# Shaping a helical minibinder for a tetratricopeptide repeat protein

The target is a tetratricopeptide repeat protein from Panagrolaimus davidi, or possibly one domain of it: MSAPNRNAQALAAANHALQLHPTSLRFLYWKAIALCLQEDDSGCIEALDAFLAIAPNDHNKVPSCHYRKAMHYGSRTNDALFVQAFEAAVESEQYQLPCFLPYQFPDKEFIRTCYNIAKRKLESADSFN

The starting binder has 72 residues: MSKEERKVARSILRKIIKRIWRKIIKAIKKILNRASGASPEVQSKILRKAFGFYRAFRRLLKKLLKKILGIQ

Backbone model:
Amino acid sequence: MSAPNRNAQALAAANHALQLHPTSLRFLYWKAIALCLQEDDSGCIEALDAFLAIAPNDHNKVPSCHYRKAMHYGSRTNDALFVQAFEAAVESEQYQLPCFLPYQFPDKEFIRTCYNIAKRKLESADSFN
Amino acid sequence: MSKEERKVARSILRKIIKRIWRKIIKAIKKILNRASGASPEVQSKILRKAFGFYRAFRRLLKKLLKKILGIQ
């Protein structure tokens, strides 16, 4: 009953907080998560990009934001953007303490398997053969 | 049923649910791996379904753990 209303309430709270603190990484991240939970895909990407535009490379939420983008693009069969986002996620993990790496995405084997297929598919499409 | 017995039952149920989840993920991965030799069109269809199943089952798993077992 209240789960959809809780997501809408979370988004409204995040937007109100951002009116007061427009460049807060904490509230930008909360907005992005709220939009992702509502499955508003276009708004989710915009919010993730707003966070990523400001966040330092070693911010502990940067890899998970990239993984969320990869899930969005993969679920829309946008192979080029999926591959780009997955590679950004893996690249961003180099700035993280190793103990936090398992928490960046719950099913890394799944998404890597998808990446390998999508990457090979893109390489095949770029072939002149 | 005592409070301790309910806690033990919930812990057992959580382990069972997580084991089922791991089997589901392994099954999706097997299908994806078999698709690696297929045409790009078939690979696209399989990727789309795999992402769709993953998202749907992940949402269901979260609801199940939260609602029935009291896990956030």

The site is largely helical. Target M71, F82, F110, C114 and I117 form a hydrophobic patch, bordered by the charged D79, D107, E109 and K121. The binder lays two helices across it, with I28 and L32 on the first and L47, F51 and Y54 on the second.

All structures and outcomes here come from computed predictions, not from measurements. Each round makes substitutions in the reference, meaning the best binder so far.

## The hydrophobic patch and its surroundings

Problem 1. On the first helix, W21 hydrogen-bonds to target D107, L32 rests on target F110, T113, C114 and I117, and S36 grazes target R120. Would you expect W21H, L32Y and S36W to loosen the binder's hold?

Solution. Yes, the predicted hold loosens greatly, and no reliable pose emerges. Two bulkier side chains may crowd the interface, while histidine offers less surface than tryptophan.

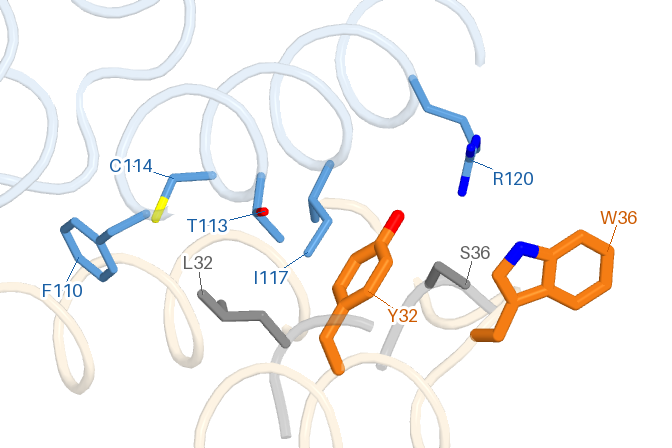
L32Y and S36W are laid onto the reference pose, with old side chains gray, new ones orange and target residues, including F110, I117 and R120, blue. Dashes in these pictures mark polar contacts in a single prediction; only those that persist from model to model count as bonds in the text.

Problem 2. On the second helix, Q43 touches target I117, and L47 covers target C114, I117 and A118. Is binding worse or better with Q43A and L47A, plus S36D near target R120?

Solution. Far worse, by prediction, and the binder's placement is uncertain. The short alanines probably give up packing around target I117, though the aspartate may contribute.

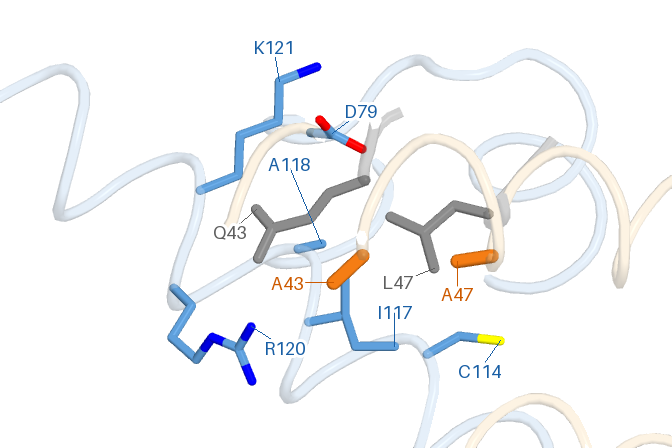
L47A and Q43A appear beside target C114, I117 and A118.

Problem 3. K29 forms a salt bridge with target E109, L32 lies on the patch, and R58 touches target P106. Would the K29Y, L32V and R58W variant hurt the binder's grip?

Solution. Yes, modelled binding weakens sharply, leaving no trustworthy contacts. Valine may fall short of surfaces that leucine reaches, but its effect is not isolated.

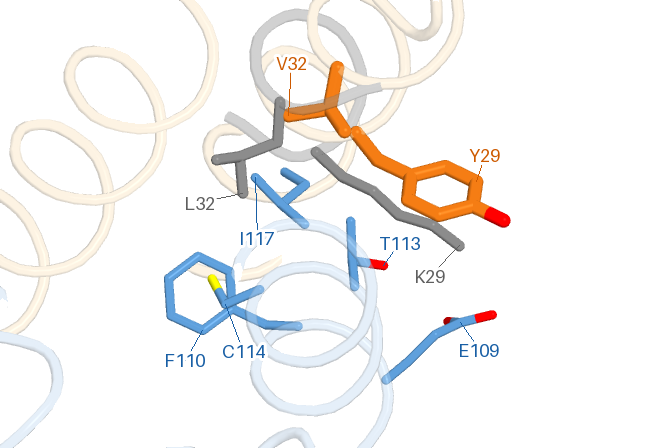
L32V and K29Y are shown with target E109, F110 and T113.

Problem 4. Midway along the second helix, A50 brushes target F110, F51 nestles among target M71, G74, S75, F82, F110 and C114, and R55 hydrogen-bonds to target S75. Say whether A50L, F51K and R55I raise binding.

Solution. They don't; predicted binding falls steeply, without a dependable pose. Burying lysine's charge in a mostly nonpolar pocket is a plausible cause.

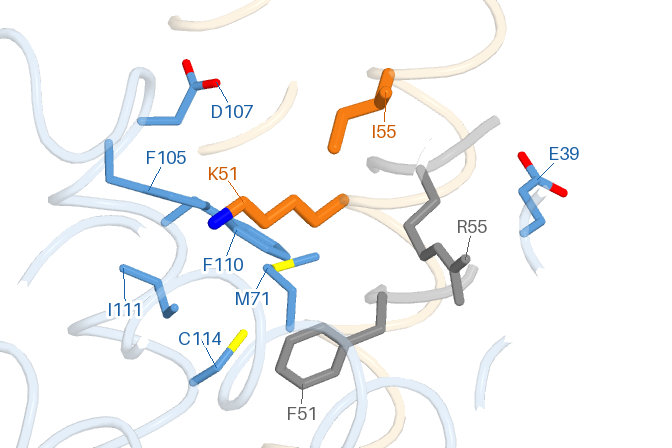
F51K and R55I are overlaid on the reference pose near target M71, F110 and C114.

Problem 5. Y54 contacts target M71, F105 and F110 and hydrogen-bonds to target D107, while L47 sits against target C114, I117 and A118. Would you expect L47K and Y54H to loosen the hold?

Solution. Yes, the computed hold is much looser. No convincing complex emerges to show which substitution matters.

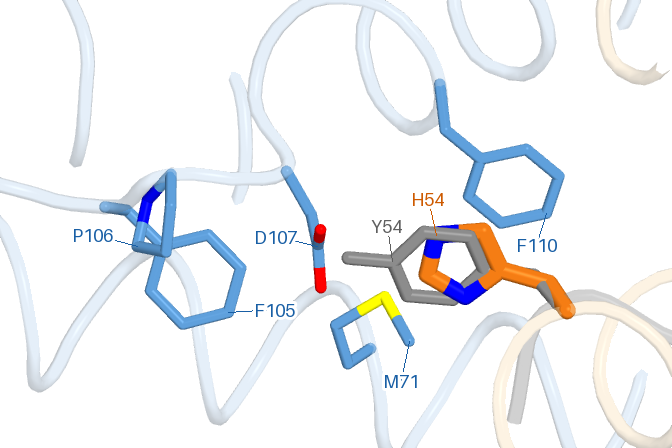
Y54H is drawn with target M71, F105, D107 and F110.

Problem 6. R22, on the first helix, has no steady target contact, whereas L47 lies on the patch. Is binding worse or better with R22D and L47K?

Solution. Much worse in the prediction, with no settled pose to explain it. L47K is shared with the previous round, but neither round tests it alone.

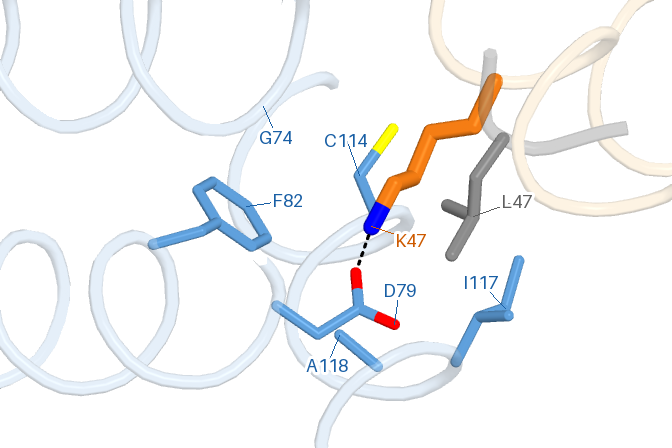
L47K appears among target G74, D79, C114 and I117.

## The polar rim and nearby packing

Problem 7. On the second helix, S44 hydrogen-bonds to target K121, and R58 leans on target P106. Would the S44D and R58Y variant hurt the grip?

Solution. Yes, it is predicted to weaken binding greatly. D44 forms a salt bridge with target K121 but also approaches the negative target D79, and Y58 finds no steady partner. Repulsion and lost packing may outweigh the new bridge.

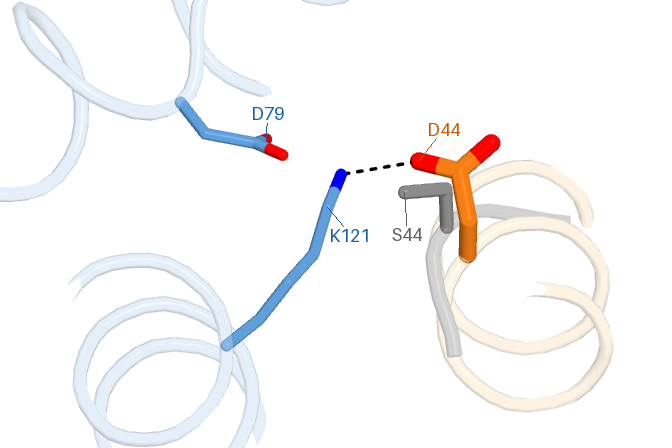
S44D is shown with target D79 and K121.

Problem 8. R19 makes no lasting contact, W21 packs against and bonds to target D107, and L47 meets the patch. Say whether R19K, W21Q and L47F raise binding.

Solution. They don't; computed binding drops heavily, and the binder cannot be placed reliably. Phenylalanine may fit poorly in leucine's space, or the tryptophan ring may be missed.

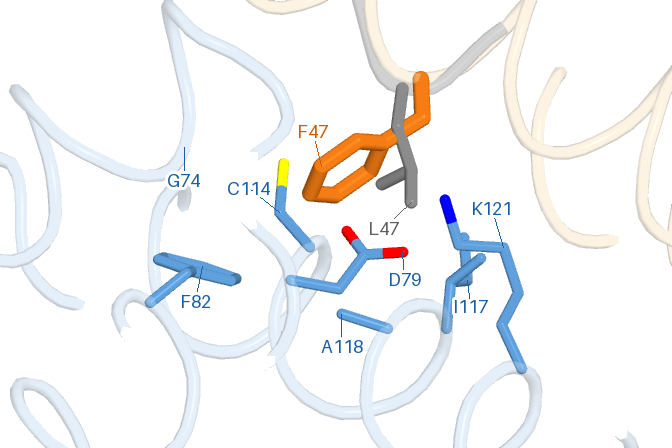
L47F is drawn near target F82, C114, I117 and A118.

Problem 9. On the first helix, I28 rests on target F110, and S36 just reaches target R120. Would you expect I28M and S36T to loosen the hold?

Solution. Yes, the predicted hold loosens. M28 keeps target F110, binder I25 joins it, and T36 packs against target R120. However, L32 loses target F110 and Y54 loses target F105, so the new packing may displace more useful contacts.

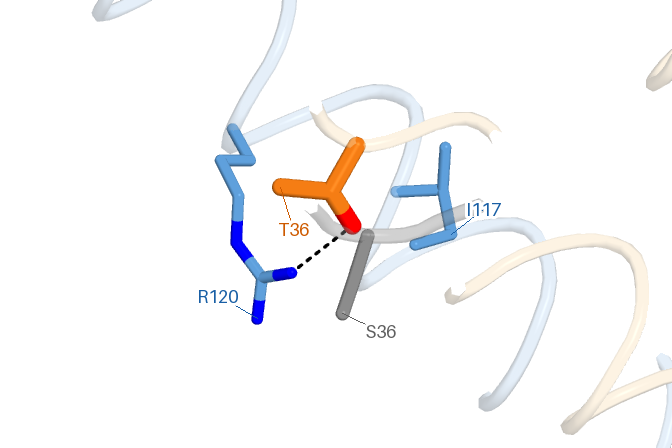
S36T appears beside target I117 and R120.

Problem 10. I28 touches target F110, and R48 lies against T77 in a target loop. Is binding worse or better with I28V and R48T?

Solution. Far worse, as modelled, with no credible pose. Both side chains shorten and may no longer reach their partners.

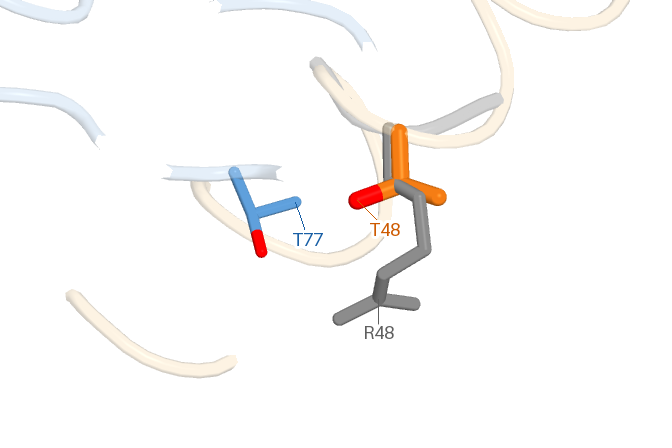
R48T is shown next to target T77.

Problem 11. Along the second helix, S44 bonds to target K121, R48 touches target T77, and K66 sits near the like charge of target R6. Would the S44A, R48E and K66I variant hurt the grip?

Solution. Yes, the expected grip is much weaker and the pose unresolved. Any relief from repulsion seems too small to offset losing serine's hydroxyl and reversing the charge at binder position 48.

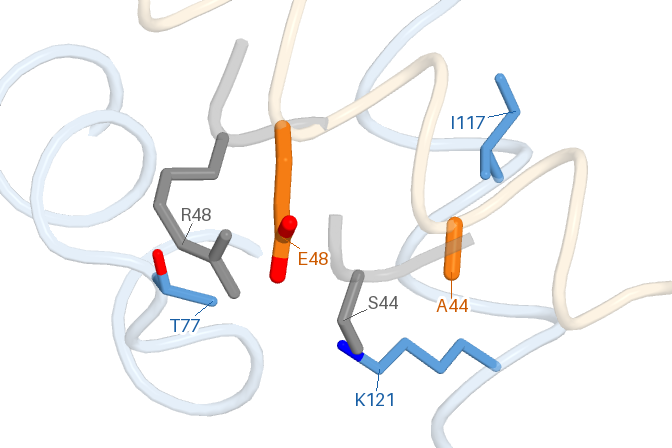
S44A and R48E are drawn with target T77, I117 and K121.

## The edge around target F105 and E109

Problem 12. The starting design is still the reference. On its first helix, K26 has no steady partner, and K29 pairs with target E109. Say whether K26L and K29I raise binding.

Solution. They do in the prediction, and this variant becomes the reference. L26 packs against target F105, and I29 against target E109 and F110. R22 gains target F105 and P106, and I25 gains target P106, while L32, Y54 and R58 shed some packing. A broader nonpolar face apparently repays the lost salt bridge, though the substitutions share the credit.

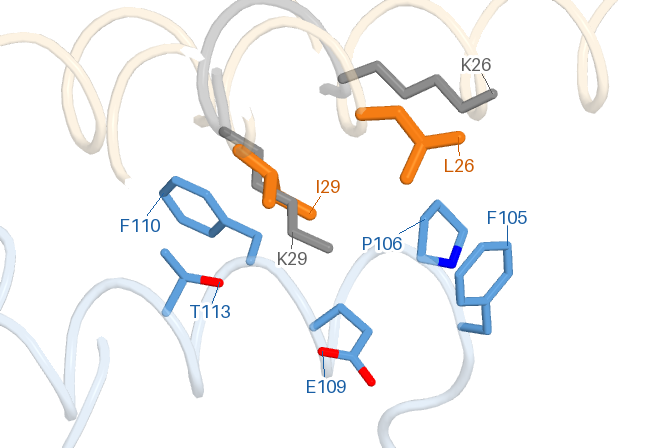
K29I and K26L appear with target F105, P106, E109 and F110.

Problem 13. In this reference, L26 touches target F105, A50 rests on target F110, and R55 skims target S75. Would you expect L26W, A50L and R55Q to loosen the hold?

Solution. Yes, the modelled hold loosens, so the reference stays. W26 reaches target F105 and E109, and Q55 meets target M71, but L50 hardly touches target F110 and R22 loses target F105. The larger side chains may disturb a close fit.

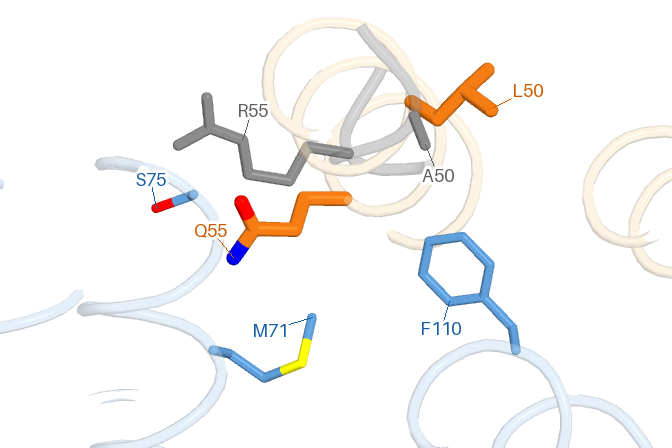
R55Q and A50L are shown near target M71, S75 and F110.

## The pocket beneath the second helix

Problem 14. N33 grazes target T113, L47 covers target C114, I117 and A118, and F51 fills the pocket lined by target M71, F82 and F110. Is binding worse or better with N33K, L47K and F51M?

Solution. Better, by prediction, and all three carry forward into a new reference. K33 forms a salt bridge with target E109 and touches target T113. M51 keeps phenylalanine's partners. K47 still packs against target C114 and I117, while its charged tip pairs with target D79 and hydrogen-bonds to the backbone of target G74.

Lysine's nonpolar stem and charged end seem suited to this boundary. Since L47K also appears in two much poorer variants, its value may depend on its neighbours, or the accompanying substitutions may explain those losses.

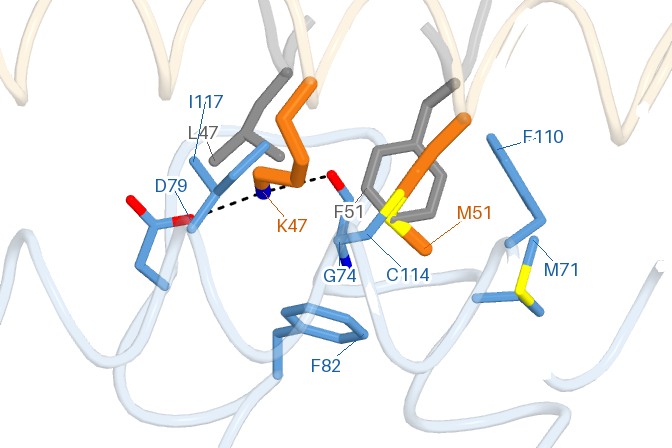
F51M and L47K are drawn among target M71, G74, D79, F82 and F110.

Problem 15. K47 bonds to target D79 and G74, M51 occupies the pocket, and Y54 contacts target M71, D107 and F110. Would the K47A, M51L and Y54H variant hurt the grip?

Solution. Yes, predicted binding weakens greatly, and the reference stands. L51 and H54 keep the same partners. A47 retains its packing but loses both polar bonds, and K33 slips off target T113. Losing those bonds is the most visible explanation, although unchanged partners need not mean an equally good fit.

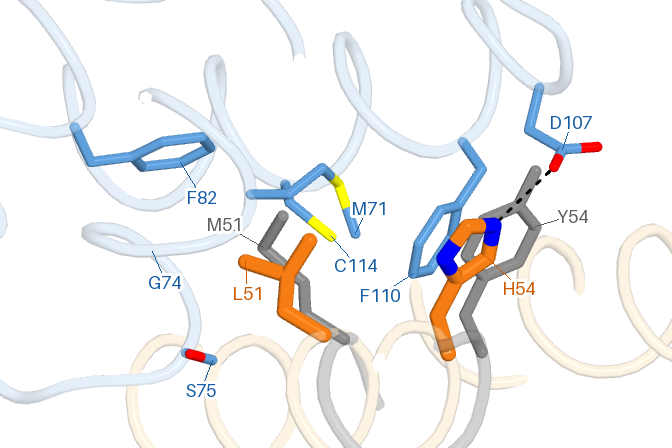
M51L and Y54H appear with target M71, F82, D107 and F110.

Problem 16. Y54 hydrogen-bonds to target D107 beside the pocket, while G70, in a binder loop, has no steady contact. Say whether Y54H and G70A raise binding.

Solution. They don't; computed binding falls sharply, with no reliable pose. Every variant carrying Y54H fares much worse, suggesting that tyrosine's size and hydroxyl matter, though an effect of G70A cannot be excluded.

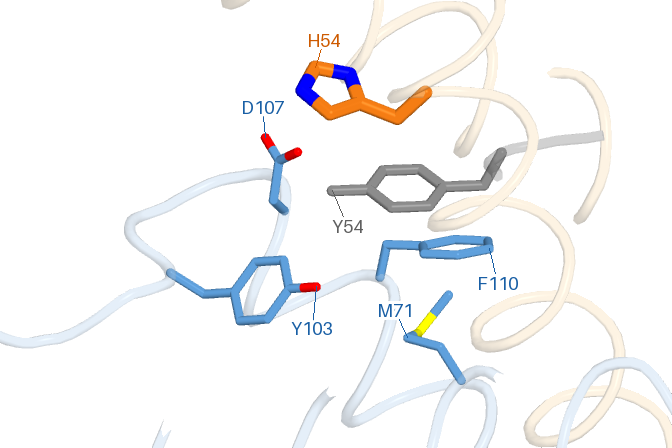
Y54H is laid onto the reference pose beside target M71, Y103, D107 and F110.

## The whole interface

The best design comes from round 14. It carries K26L, K29I, N33K, L47K and F51M and is predicted to bind far better than the start: MSKEERKVARSILRKIIKRIWRKIILAIIKILKRASGASPEVQSKIKRKAMGFYRAFRRLLKKLLKKILGIQ

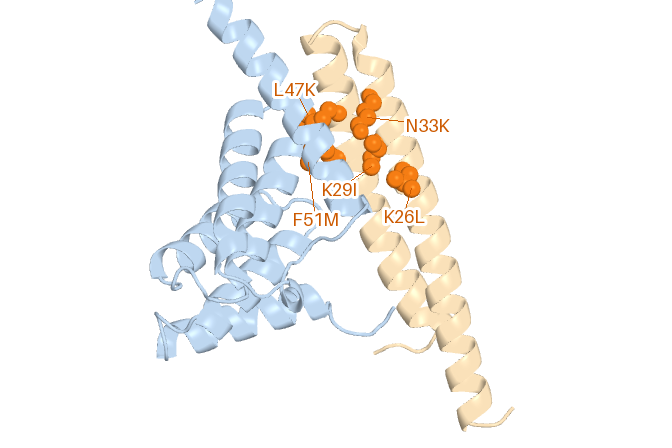
The final complex shows the target in pale blue, the binder in pale orange and the substituted side chains as orange spheres.

The predictions favor a nonpolar centre, with binder M51 in the pocket, I28 and L32 against target F110, and Y54 both packing and bonding to target D107. Aliphatic side chains at binder positions 26 and 29 extend this surface toward target F105 and P106.

At the rim, they favor side chains that pack and make polar bonds together, with binder K47 facing target D79 and binder K33 facing target E109. The best design also keeps W21, Q43, S44 and R48.

They disfavor variants with lysine at binder position 51, histidine at 54, aspartate at 44, extra bulk at 50, or shortened side chains at 28, 32, 47 and 48. Because every round combines substitutions, these preferences for individual positions remain inferences.